A phenylalanine on a helix near the target's N terminus stands out at this site, its ring surrounded by side chains from the binder's three CDR loops and framework. The target is a DsbA family protein from a Flavobacteriales bacterium, and the binder is a nanobody. All structures and binding outcomes here are predictions, with no affinity measurements behind them.

Target sequence: MFQKLTLTLLLAMSFSWLQAQNPVIIYIGDPMCSWCYGFAPEISELKDALPDYEFKLVMGGLRPGGTETNKDLGEFLAHHWKDVEKRTNQPFNYDILKDESLVYDTEPACRAVVVARKMNPEIELDFFKAVQTAFYVDGANMRSVETFISIAQDFGLDTTEYKKLFESEDVRYETNADFQLSSEMGVRGFPSVVIRHDGQLFMVANGYTSSDDLIKTINKVVGSNE

Starting nanobody: QVQLVETGGGLVQAGGSLRLSCAASGNISSIIAMGWFRQAPGKQRELVAAITSGGATEYADSVKGRFTISRDNTKGSVYLQMNSLKPEDTAVYYCAALVSFSARLLLIYWGRGTQVTVSS

Co-folded model of the target and the binder:
């Protein structure tokens, strides 16, 4: 009965329905990507400026399973973070780069955001931004579930359920599915912004881009197809 | 990614018939529906016919009773039998595939199109 009813509902779907949908803004990023942290004000402004467009966040996976430490990356990241700070005025805690035991595996931070999405999709971007702040400002351990449980509590999420989902195979799979979706969309770096309009994907930003320039590009894409 | 190639277009007299074919390649297991659209000069592209992987069909009112869509899911092919053709059926016909890219994203892939010209 449920399978037959579900199949009947899918039969009501058509190409016309998909083409009639409002555009979807797709932001591809990683909470431990410094340019994504620099981009946080711009993507937030974009989302707020286009409230009728659906907004989706996709975890890109900058360094999933990464093994590099500050011994490997610290000098590169110090220069890189200074460039981001100069461009964006986002605050950085440079003491983080002095911790030689810190390992740059970005999968747990991505998975933390996917858990938040699964529990309440409305908070996903705000949760993503809270993870960025926990890392870049507070120097929190991005390989400890306790870091993410603390953030989840601040958002009013059930922390027992949060921990259960964080440790689940379902969320690990969904997180890796996000990484694969990013790659299949042709994303080669973060942050990236893609828009789905009229059933097709359009790359509107590959790298840091101001909210004003994003809006102009999106309006051109939407207007030229109408 | 999915690629679509149309064949079977051409010039035909009013009242005649044509059969369009569309071959899909790539990740064809992700296709949940296929269809035909057409675009006449100076007009917007419009749906002609669609068929789901389960066999349900949809037709534009202007072609009902004259056109029949069919599919071969194992080959990722879709066909459009066009009978009783009229000059107003003249257009470029595009194959389209509705693809479940993920549980979170649906996309439409397009062929390059095939010209159908119906002379009076």
């Amino acid at each position: 009965m449920f399978q037959k009813l579900t199949l009947t509902l899918l039969l009501a779907m058509s190409f016309s329905w998909l083409q009639a949908q409002n555009p979807v803004i797709i932001y591809i990023g990683d909470p431990m990507c410094s340019w994504c942290y620099g981009f946080a004000p711009e993507i937030s402004e974009l989302k707020d400026a286009l409230p009728d467009y659906e907004f989706k966040l996709v975890m890109g996976g900058l360094r999933p399973g990464g093994t590099e430490t500050n011994k490997d990356l610290g000098e590169f990241l110090a220069h890189h973070w200074k460039d981001v700070e100069k461009r964006t005025n986002q605050p950085f805690n440079y003491d983080i780069l002095k911790d030689e035991s810190l390992v740059y595996d970005t999968e747990p931070a991505c998975r933390a955001v996917v858990v938040a999405r699964k529990m309440n999709p409305e908070i996903e971007l705000d949760f993503f931004k809270a993870v960025q702040t926990a890392f870049y400002v507070d120097g929190a351990n991005m390989r400890s579930v306790e870091t993410f449980i603390s953030i989840a509590q601040d958002f009013g999420l059930d922390t027992t359920e949060y921990k259960k989902l964080f440790e689940s195979e379902d969320v690990r799979y969904e997180t890796n599915a996000d990484f694969q979706l990013s790659s299949e969309m042709g994303v080669r770096g973060f942050p990236s912004v893609v828009i789905r309009h009229d059933g097709q994907l359009f790359m509107v930003a590959n790298g840091y881009t101001s909210s004003d320039d994003l809006i102009k590009t999106i309006n051109k894409v939407v207007g030229s197809n109408e | 990614q999915v690629q679509l190639v149309e064949t079977g277009g051409g010039l035909v007299q009013a009242g005649g018939s044509l059969r369009l074919s569309c071959a899909a390649s790539g990740n064809i297991s992700s296709i949940i529906a296929m269809g035909w659209f057409r675009q006449a000069p100076g007009k917007q592209r419009e749906l002609v016919a669609a068929i789901t992987s389960g066999g349900a069909t949809e037709y534009a009112d202007s072609v009902k009773g004259r056109f029949t869509i069919s599919r071969d899911n194992t080959k990722g092919s879709v066909y459009l039998q066009m009978n009783s053709l009229k000059p107003e059926d003249t257009a470029v016909y595009y194959c389209a595939a509705l693809v479940s890219f993920s549980a979170r994203l649906l996309l439409i892939y397009w062929g390059r199109g095939t010209q159908v010209t119906v002379s009076s």

Numbering runs sequentially along each chain and follows no antibody scheme. That phenylalanine, target Phe15, initially meets binder Ala33, Phe37, Ala50, Leu98 and Ile108. Elsewhere, CDR3 lays Leu105 and Leu107 against target Arg196 and Leu201, while its Arg104 forms a salt bridge with target Asp178. Each variant is built on the current lead and compared with it.

The CDR3 mutation p.Ser102Gly is predicted to improve binding and is carried forward. Serine rests against target Leu181, whereas glycine has no lasting contact. No new interaction explains the gain, though glycine may let the loop bend more comfortably or avoid placing a hydroxyl beside a hydrophobic side chain.

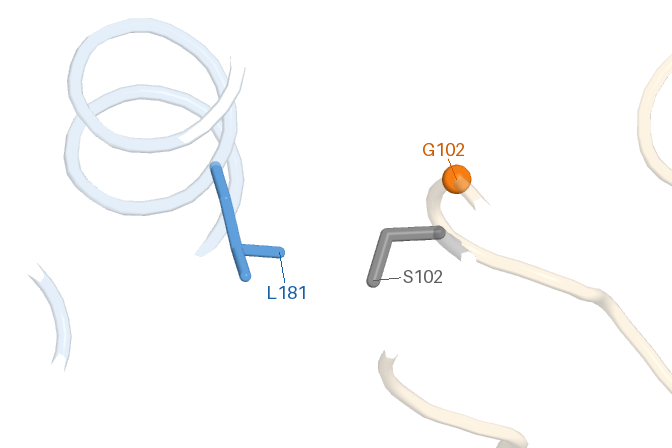
The p.Ser102Gly site beside target Leu181, with the old side chain in gray, the new residue in orange and the target in blue. In every panel, a dashed line is a polar contact in that particular model; the discussion ignores those that don't recur across predictions.

Combining p.Gly54Thr + p.Leu105Ala gives a large predicted loss, and neither is kept. In the current lead, Gly54 in CDR2 has no regular partner, while Leu105 in CDR3 sits against target Ile26 and Arg196. The variant cannot be placed reliably on the target. Removing most of the leucine's hydrophobic surface is the likelier cause, although the two mutations are not separated.

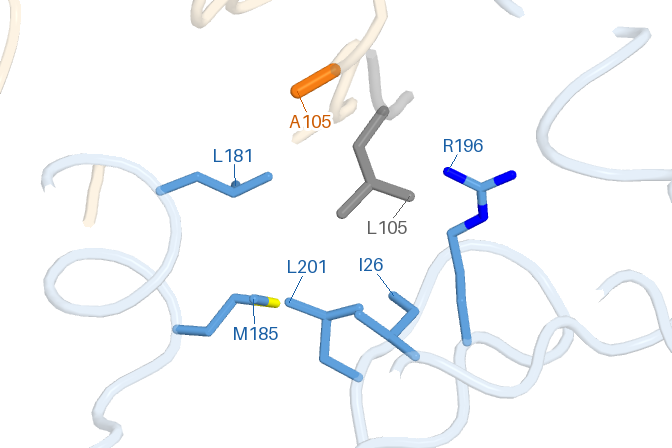
The p.Leu105Ala mutation among target Ile26, Leu181, Met185, Arg196 and Leu201.

With p.Ala56Ser, predicted binding is essentially unchanged, so alanine stays. Either residue at this CDR2 position only grazes target Leu11, and the added hydroxyl appears to find no partner.

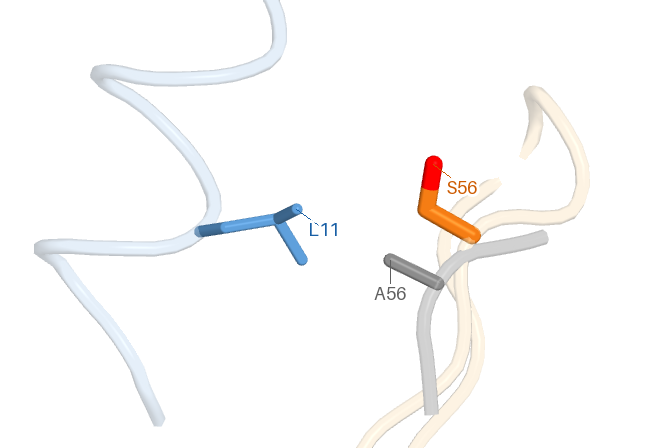
The p.Ala56Ser mutation next to target Leu11.

The variant p.Leu107Lys comes out far behind in the prediction and is dropped. This CDR3 leucine lies against target Arg196 and Leu201, and with lysine there is no dependable binding pose. A positive charge probably fits poorly between a hydrophobic side chain and an arginine of the same charge.

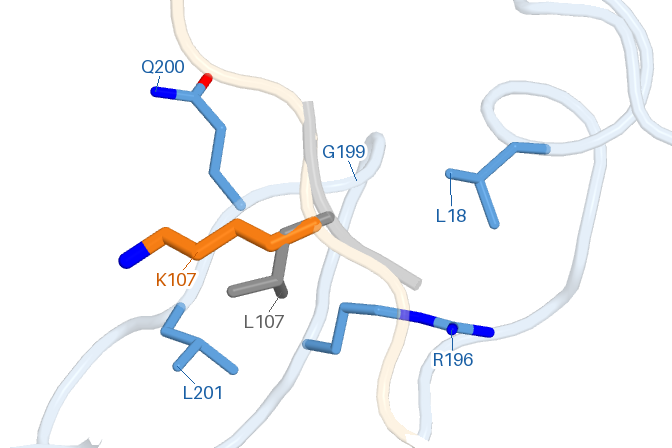
The p.Leu107Lys variant overlaid on the earlier pose, with target Leu18, Arg196, Gly199, Gln200 and Leu201.

In CDR2, p.Thr52Gln is expected to enhance affinity and joins the current lead. Threonine presses against target Leu11, while the longer glutamine just brushes target Leu10 and Met13. Binder Leu105 also loses its contact with target Arg196. These sparser contacts do not account for the gain.

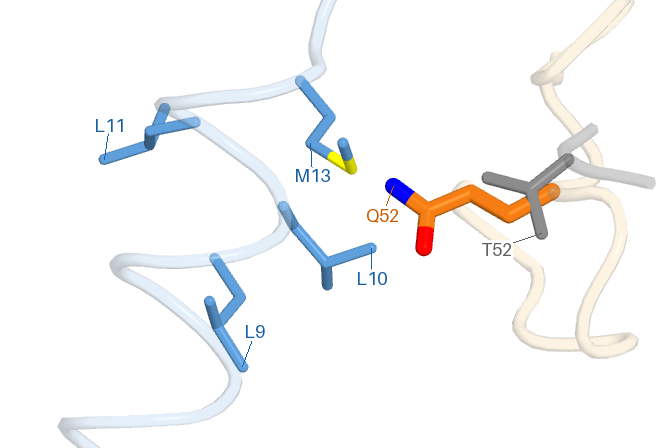
The p.Thr52Gln mutation near target Leu9, Leu10, Leu11 and Met13.

The pair p.Ile32Met + p.Phe101Trp is predicted to impair binding and is set aside. In CDR1, methionine gives up the contact that isoleucine makes with target Met13. In CDR3, tryptophan retains the phenylalanine's contacts with target Leu181 and Glu184 but loses Met185 and Leu201, despite its larger ring system. Reduced hydrophobic packing at either position could be responsible.

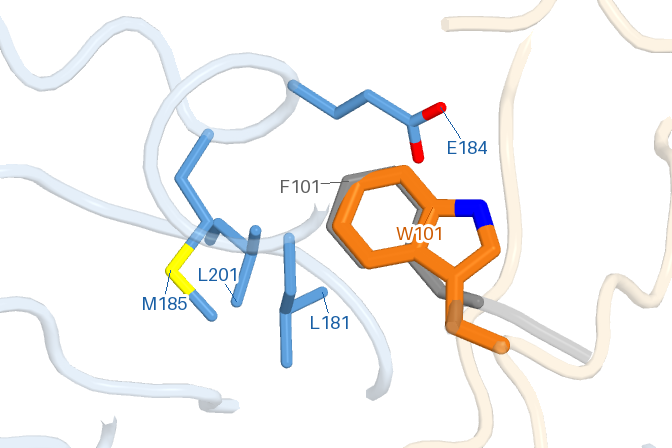
The p.Phe101Trp mutation with target Leu181, Glu184, Met185 and Leu201.

A predicted gain follows from p.Glu58Lys + p.Phe101Leu, and both are carried forward. Glu58 in CDR2 has no persistent contact, and lysine only skims target Thr8, Leu11 and Ala12. Binder Leu101 keeps target Leu181 but gives up Glu184, Met185 and Leu201. Neither mutation can be credited alone, but the phenylalanine's wider contacts look dispensable here, so their loss is a doubtful explanation for the tryptophan variant.

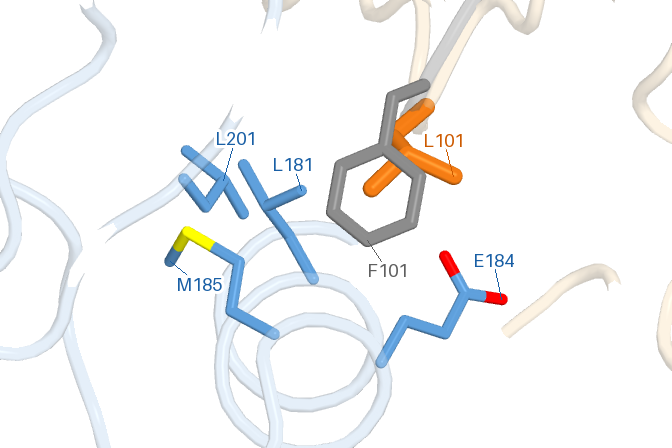
The p.Phe101Leu mutation with target Leu181, Glu184, Met185 and Leu201.

The variant p.Gln52Tyr + p.Leu106Phe comes out behind in the prediction and is not kept. Binder Gln52 leans on target Leu11 in the current lead, whereas tyrosine makes only a glancing contact with target Ser14. In CDR3, Phe106 preserves both the packing against target Leu18 and the backbone hydrogen bond to target Arg196. Target Leu181 exchanges binder Arg104 for Leu105 as a neighbour. The aromatic rings may be awkward to accommodate, but their effects cannot be told apart.

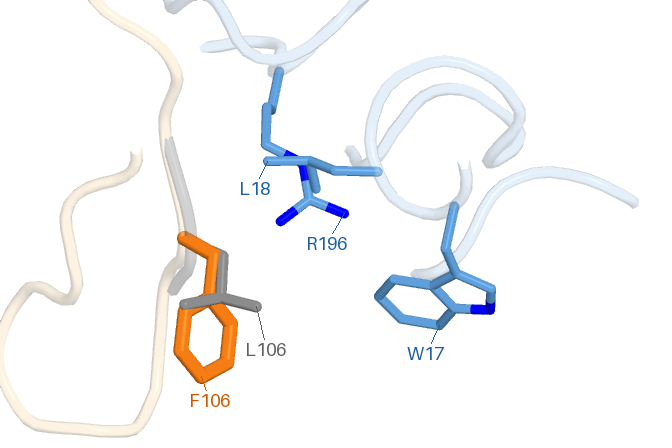
The p.Leu106Phe mutation beside target Trp17, Leu18 and Arg196.

The mutation p.Gly54Ser leaves the prediction level, and the current lead stands. Neither residue at this CDR2 position engages the target consistently. Binder Arg104 comes near the similarly charged target Lys56, with no evident net cost.

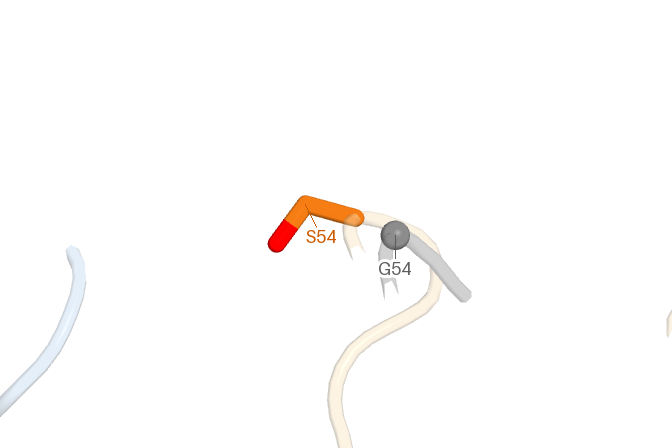
The p.Gly54Ser mutation, with no target residue close enough to be drawn.

For p.Gln52Asn, expected affinity is about the same, and glutamine is retained. Both amide side chains rest on target Leu11, which suggests that this contact tolerates shortening by one methylene.

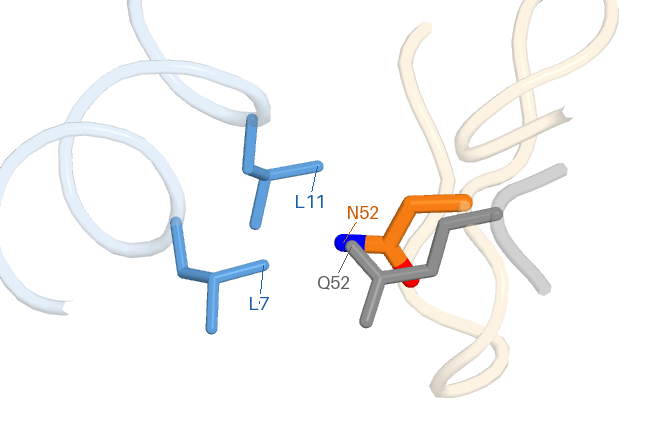
The p.Gln52Asn mutation near target Leu7 and Leu11.

At the base of CDR3, p.Ala96Leu is expected to reduce affinity sharply and is discarded. Alanine touches target Phe15, but leucine meets target Met13 instead, and the nanobody shifts. Binder Ala33 and Leu98 both lose target Phe15, while framework Phe37 picks up target Met13, Ser14 and Leu18. The larger side chain probably crowds the space that holds the target's ring, and the new contacts do not appear to compensate.

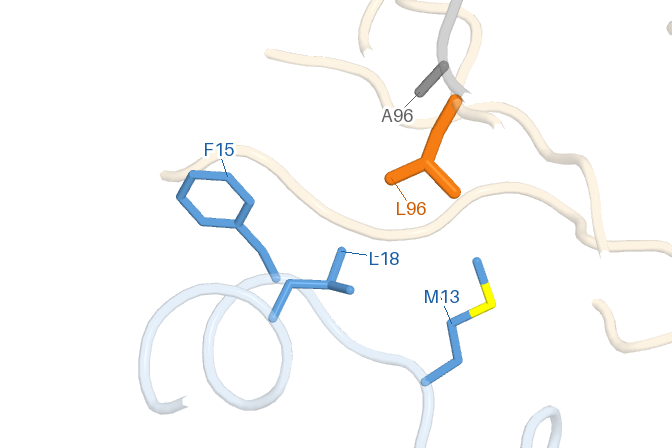
The p.Ala96Leu mutation among target Met13, Phe15 and Leu18.

Together, p.Ala33Val + p.Ile108Gln produce a large predicted loss, leaving the current lead in place. Ala33 in CDR1 contacts target Phe15, whereas valine only grazes target Leu10 in a shifted pose. In CDR3, Gln108 keeps the contact and backbone hydrogen bond with target Gly199 but loses the isoleucine's packing against target Phe15, Leu18 and Gln19. Binder Ile32 gains target Leu10, and binder Leu105 trades target Leu201 for Lys56. A polar amide is plausibly a poor substitute against this largely hydrophobic helix face, though valine may share the blame.

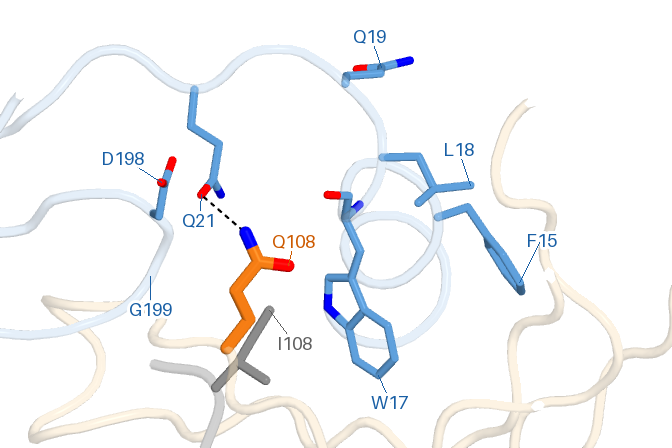
The p.Ile108Gln mutation with nearby target residues, including Phe15, Leu18, Gln19 and Gly199.

The combination p.Ala50Pro + p.Arg104Asn is predicted to impair binding and is dropped. Binder Arg104 forms the salt bridge with target Asp178, makes backbone-mediated hydrogen bonds with target Lys56 and Leu57, and lies against target Arg117 and Leu181. The short, neutral asparagine holds none of these, although binder Ala103 takes over the bond to Lys56. In CDR2, proline meets target Phe15 where alanine meets Leu11. Binder Ala33 and Leu105 also lose target Phe15 and Leu201, respectively. Loss of the arginine's network is a reasonable explanation, but proline may contribute.

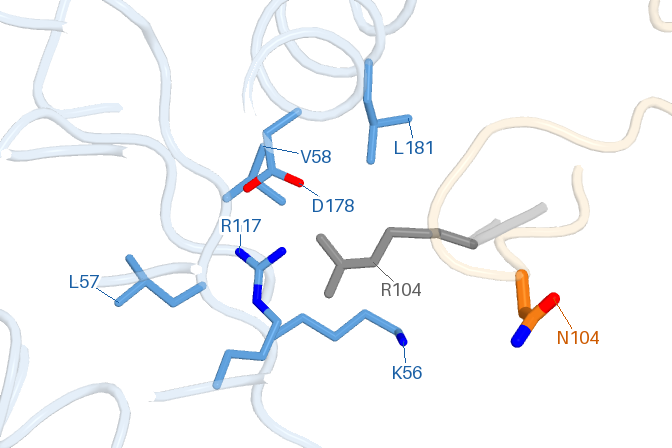
The p.Arg104Asn mutation with target Lys56, Leu57, Val58, Arg117, Asp178 and Leu181.

The variant p.Ala56Met roughly ties with the current lead in the prediction and is not adopted. Alanine lightly brushes target Leu7 and Leu11, while methionine finds no stable partner; elsewhere, binder Leu105 gains target Lys56. As with serine, the result suggests that this peripheral position contributes little.

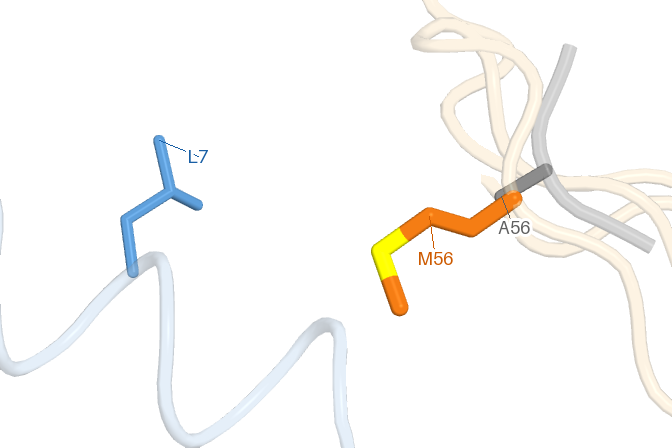
The p.Ala56Met mutation near target Leu7.

With p.Ala33Glu + p.Leu106Pro, the design comes out ahead in the prediction and becomes the current lead. Binder Glu33 keeps the contact with target Phe15, adds Ser14 and hydrogen-bonds to the Phe15 backbone. A carboxylate may suit this spot because backbone NH groups are often free at the start of a helix.

Binder Pro106 retains target Leu18 and the backbone bond to target Arg196, which proline can accept through its carbonyl, and adds target Met13 and Trp17. Binder Gln52 now bonds to the backbone of target Met13, and binder Leu98 and Leu105 gain target Leu18 and Leu181, respectively. Binder Arg104 stops packing against target Arg117 and Leu181. A closer fit around the helix could explain the gain, though neither mutation is tested alone.

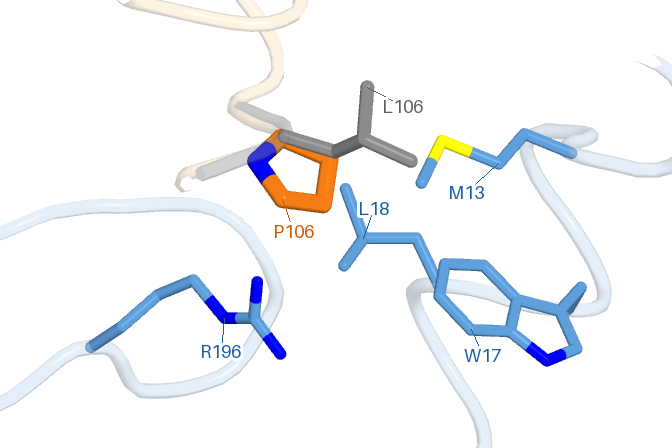
The p.Leu106Pro mutation among target Met13, Trp17, Leu18 and Arg196.

The pair p.Ile28Thr + p.Ala56Gly makes no appreciable difference to predicted binding and is not carried forward. Neither position 28 in CDR1 nor position 56 in CDR2 holds a contact with the target before or after, consistent with both lying outside the working interface.

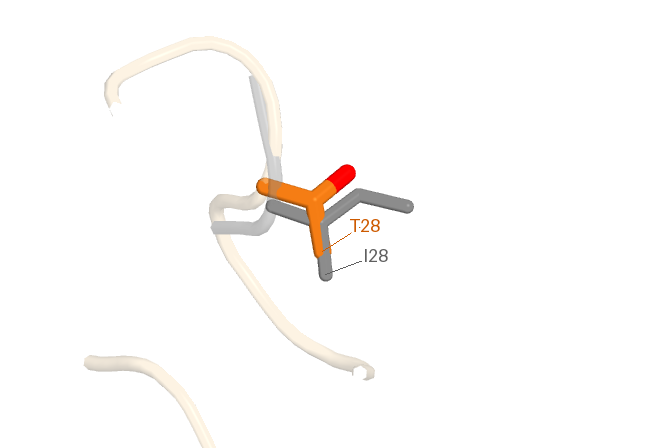
The p.Ile28Thr mutation, with no target residue near enough to show.

The best design overall carries p.Ala33Glu + p.Thr52Gln + p.Glu58Lys + p.Phe101Leu + p.Ser102Gly + p.Leu106Pro. It comes out far ahead of the starting nanobody in the prediction, and its interface is modelled with confidence.

Final sequence: QVQLVETGGGLVQAGGSLRLSCAASGNISSIIEMGWFRQAPGKQRELVAAIQSGGATKYADSVKGRFTISRDNTKGSVYLQMNSLKPEDTAVYYCAALVSLGARLPLIYWGRGTQVTVSS

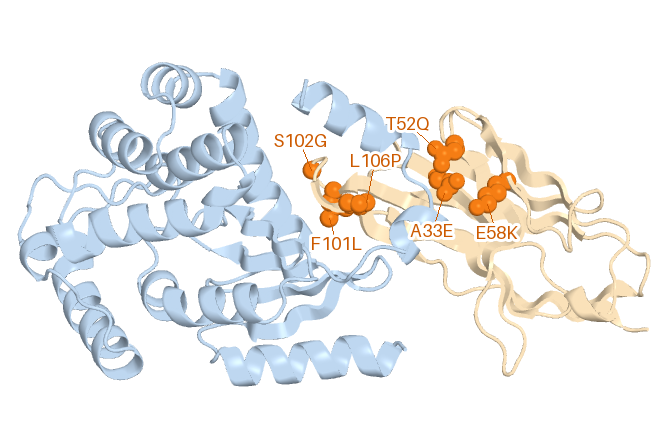
The whole final complex, with the target in pale blue, the binder in pale orange and side chains that differ from the start as orange spheres.

The predictions favor a binder that encloses target Phe15 without crowding it. Binder Phe37, Ala50, Ala96, Leu98 and Ile108 supply the hydrophobic lining, and the clearest evidence on size is for keeping position 96 small. Against target Arg196 and Leu201, they favor an uncharged, hydrophobic residue such as leucine at binder position 107. Paired mutations suggest, less directly, keeping full-sized aliphatic side chains at 105 and 108, and arginine at 104 to reach target Asp178. Backbone hydrogen bonds from binder positions 104, 106 and 108 further anchor CDR3 in the model.

Around this core, the predictions favor glycine at binder position 102 and an amide side chain at 52. Glu33 with Pro106, and Lys58 with Leu101, are supported only as pairs. Positions 28 and 56 appear indifferent to the substitutions tried, as does 54 to serine. The changes to avoid are bulk at 96 and lysine at 107 and, with less certainty, a truncated 105, a polar 108, a short neutral 104, or larger aromatic residues at 52, 101 and 106.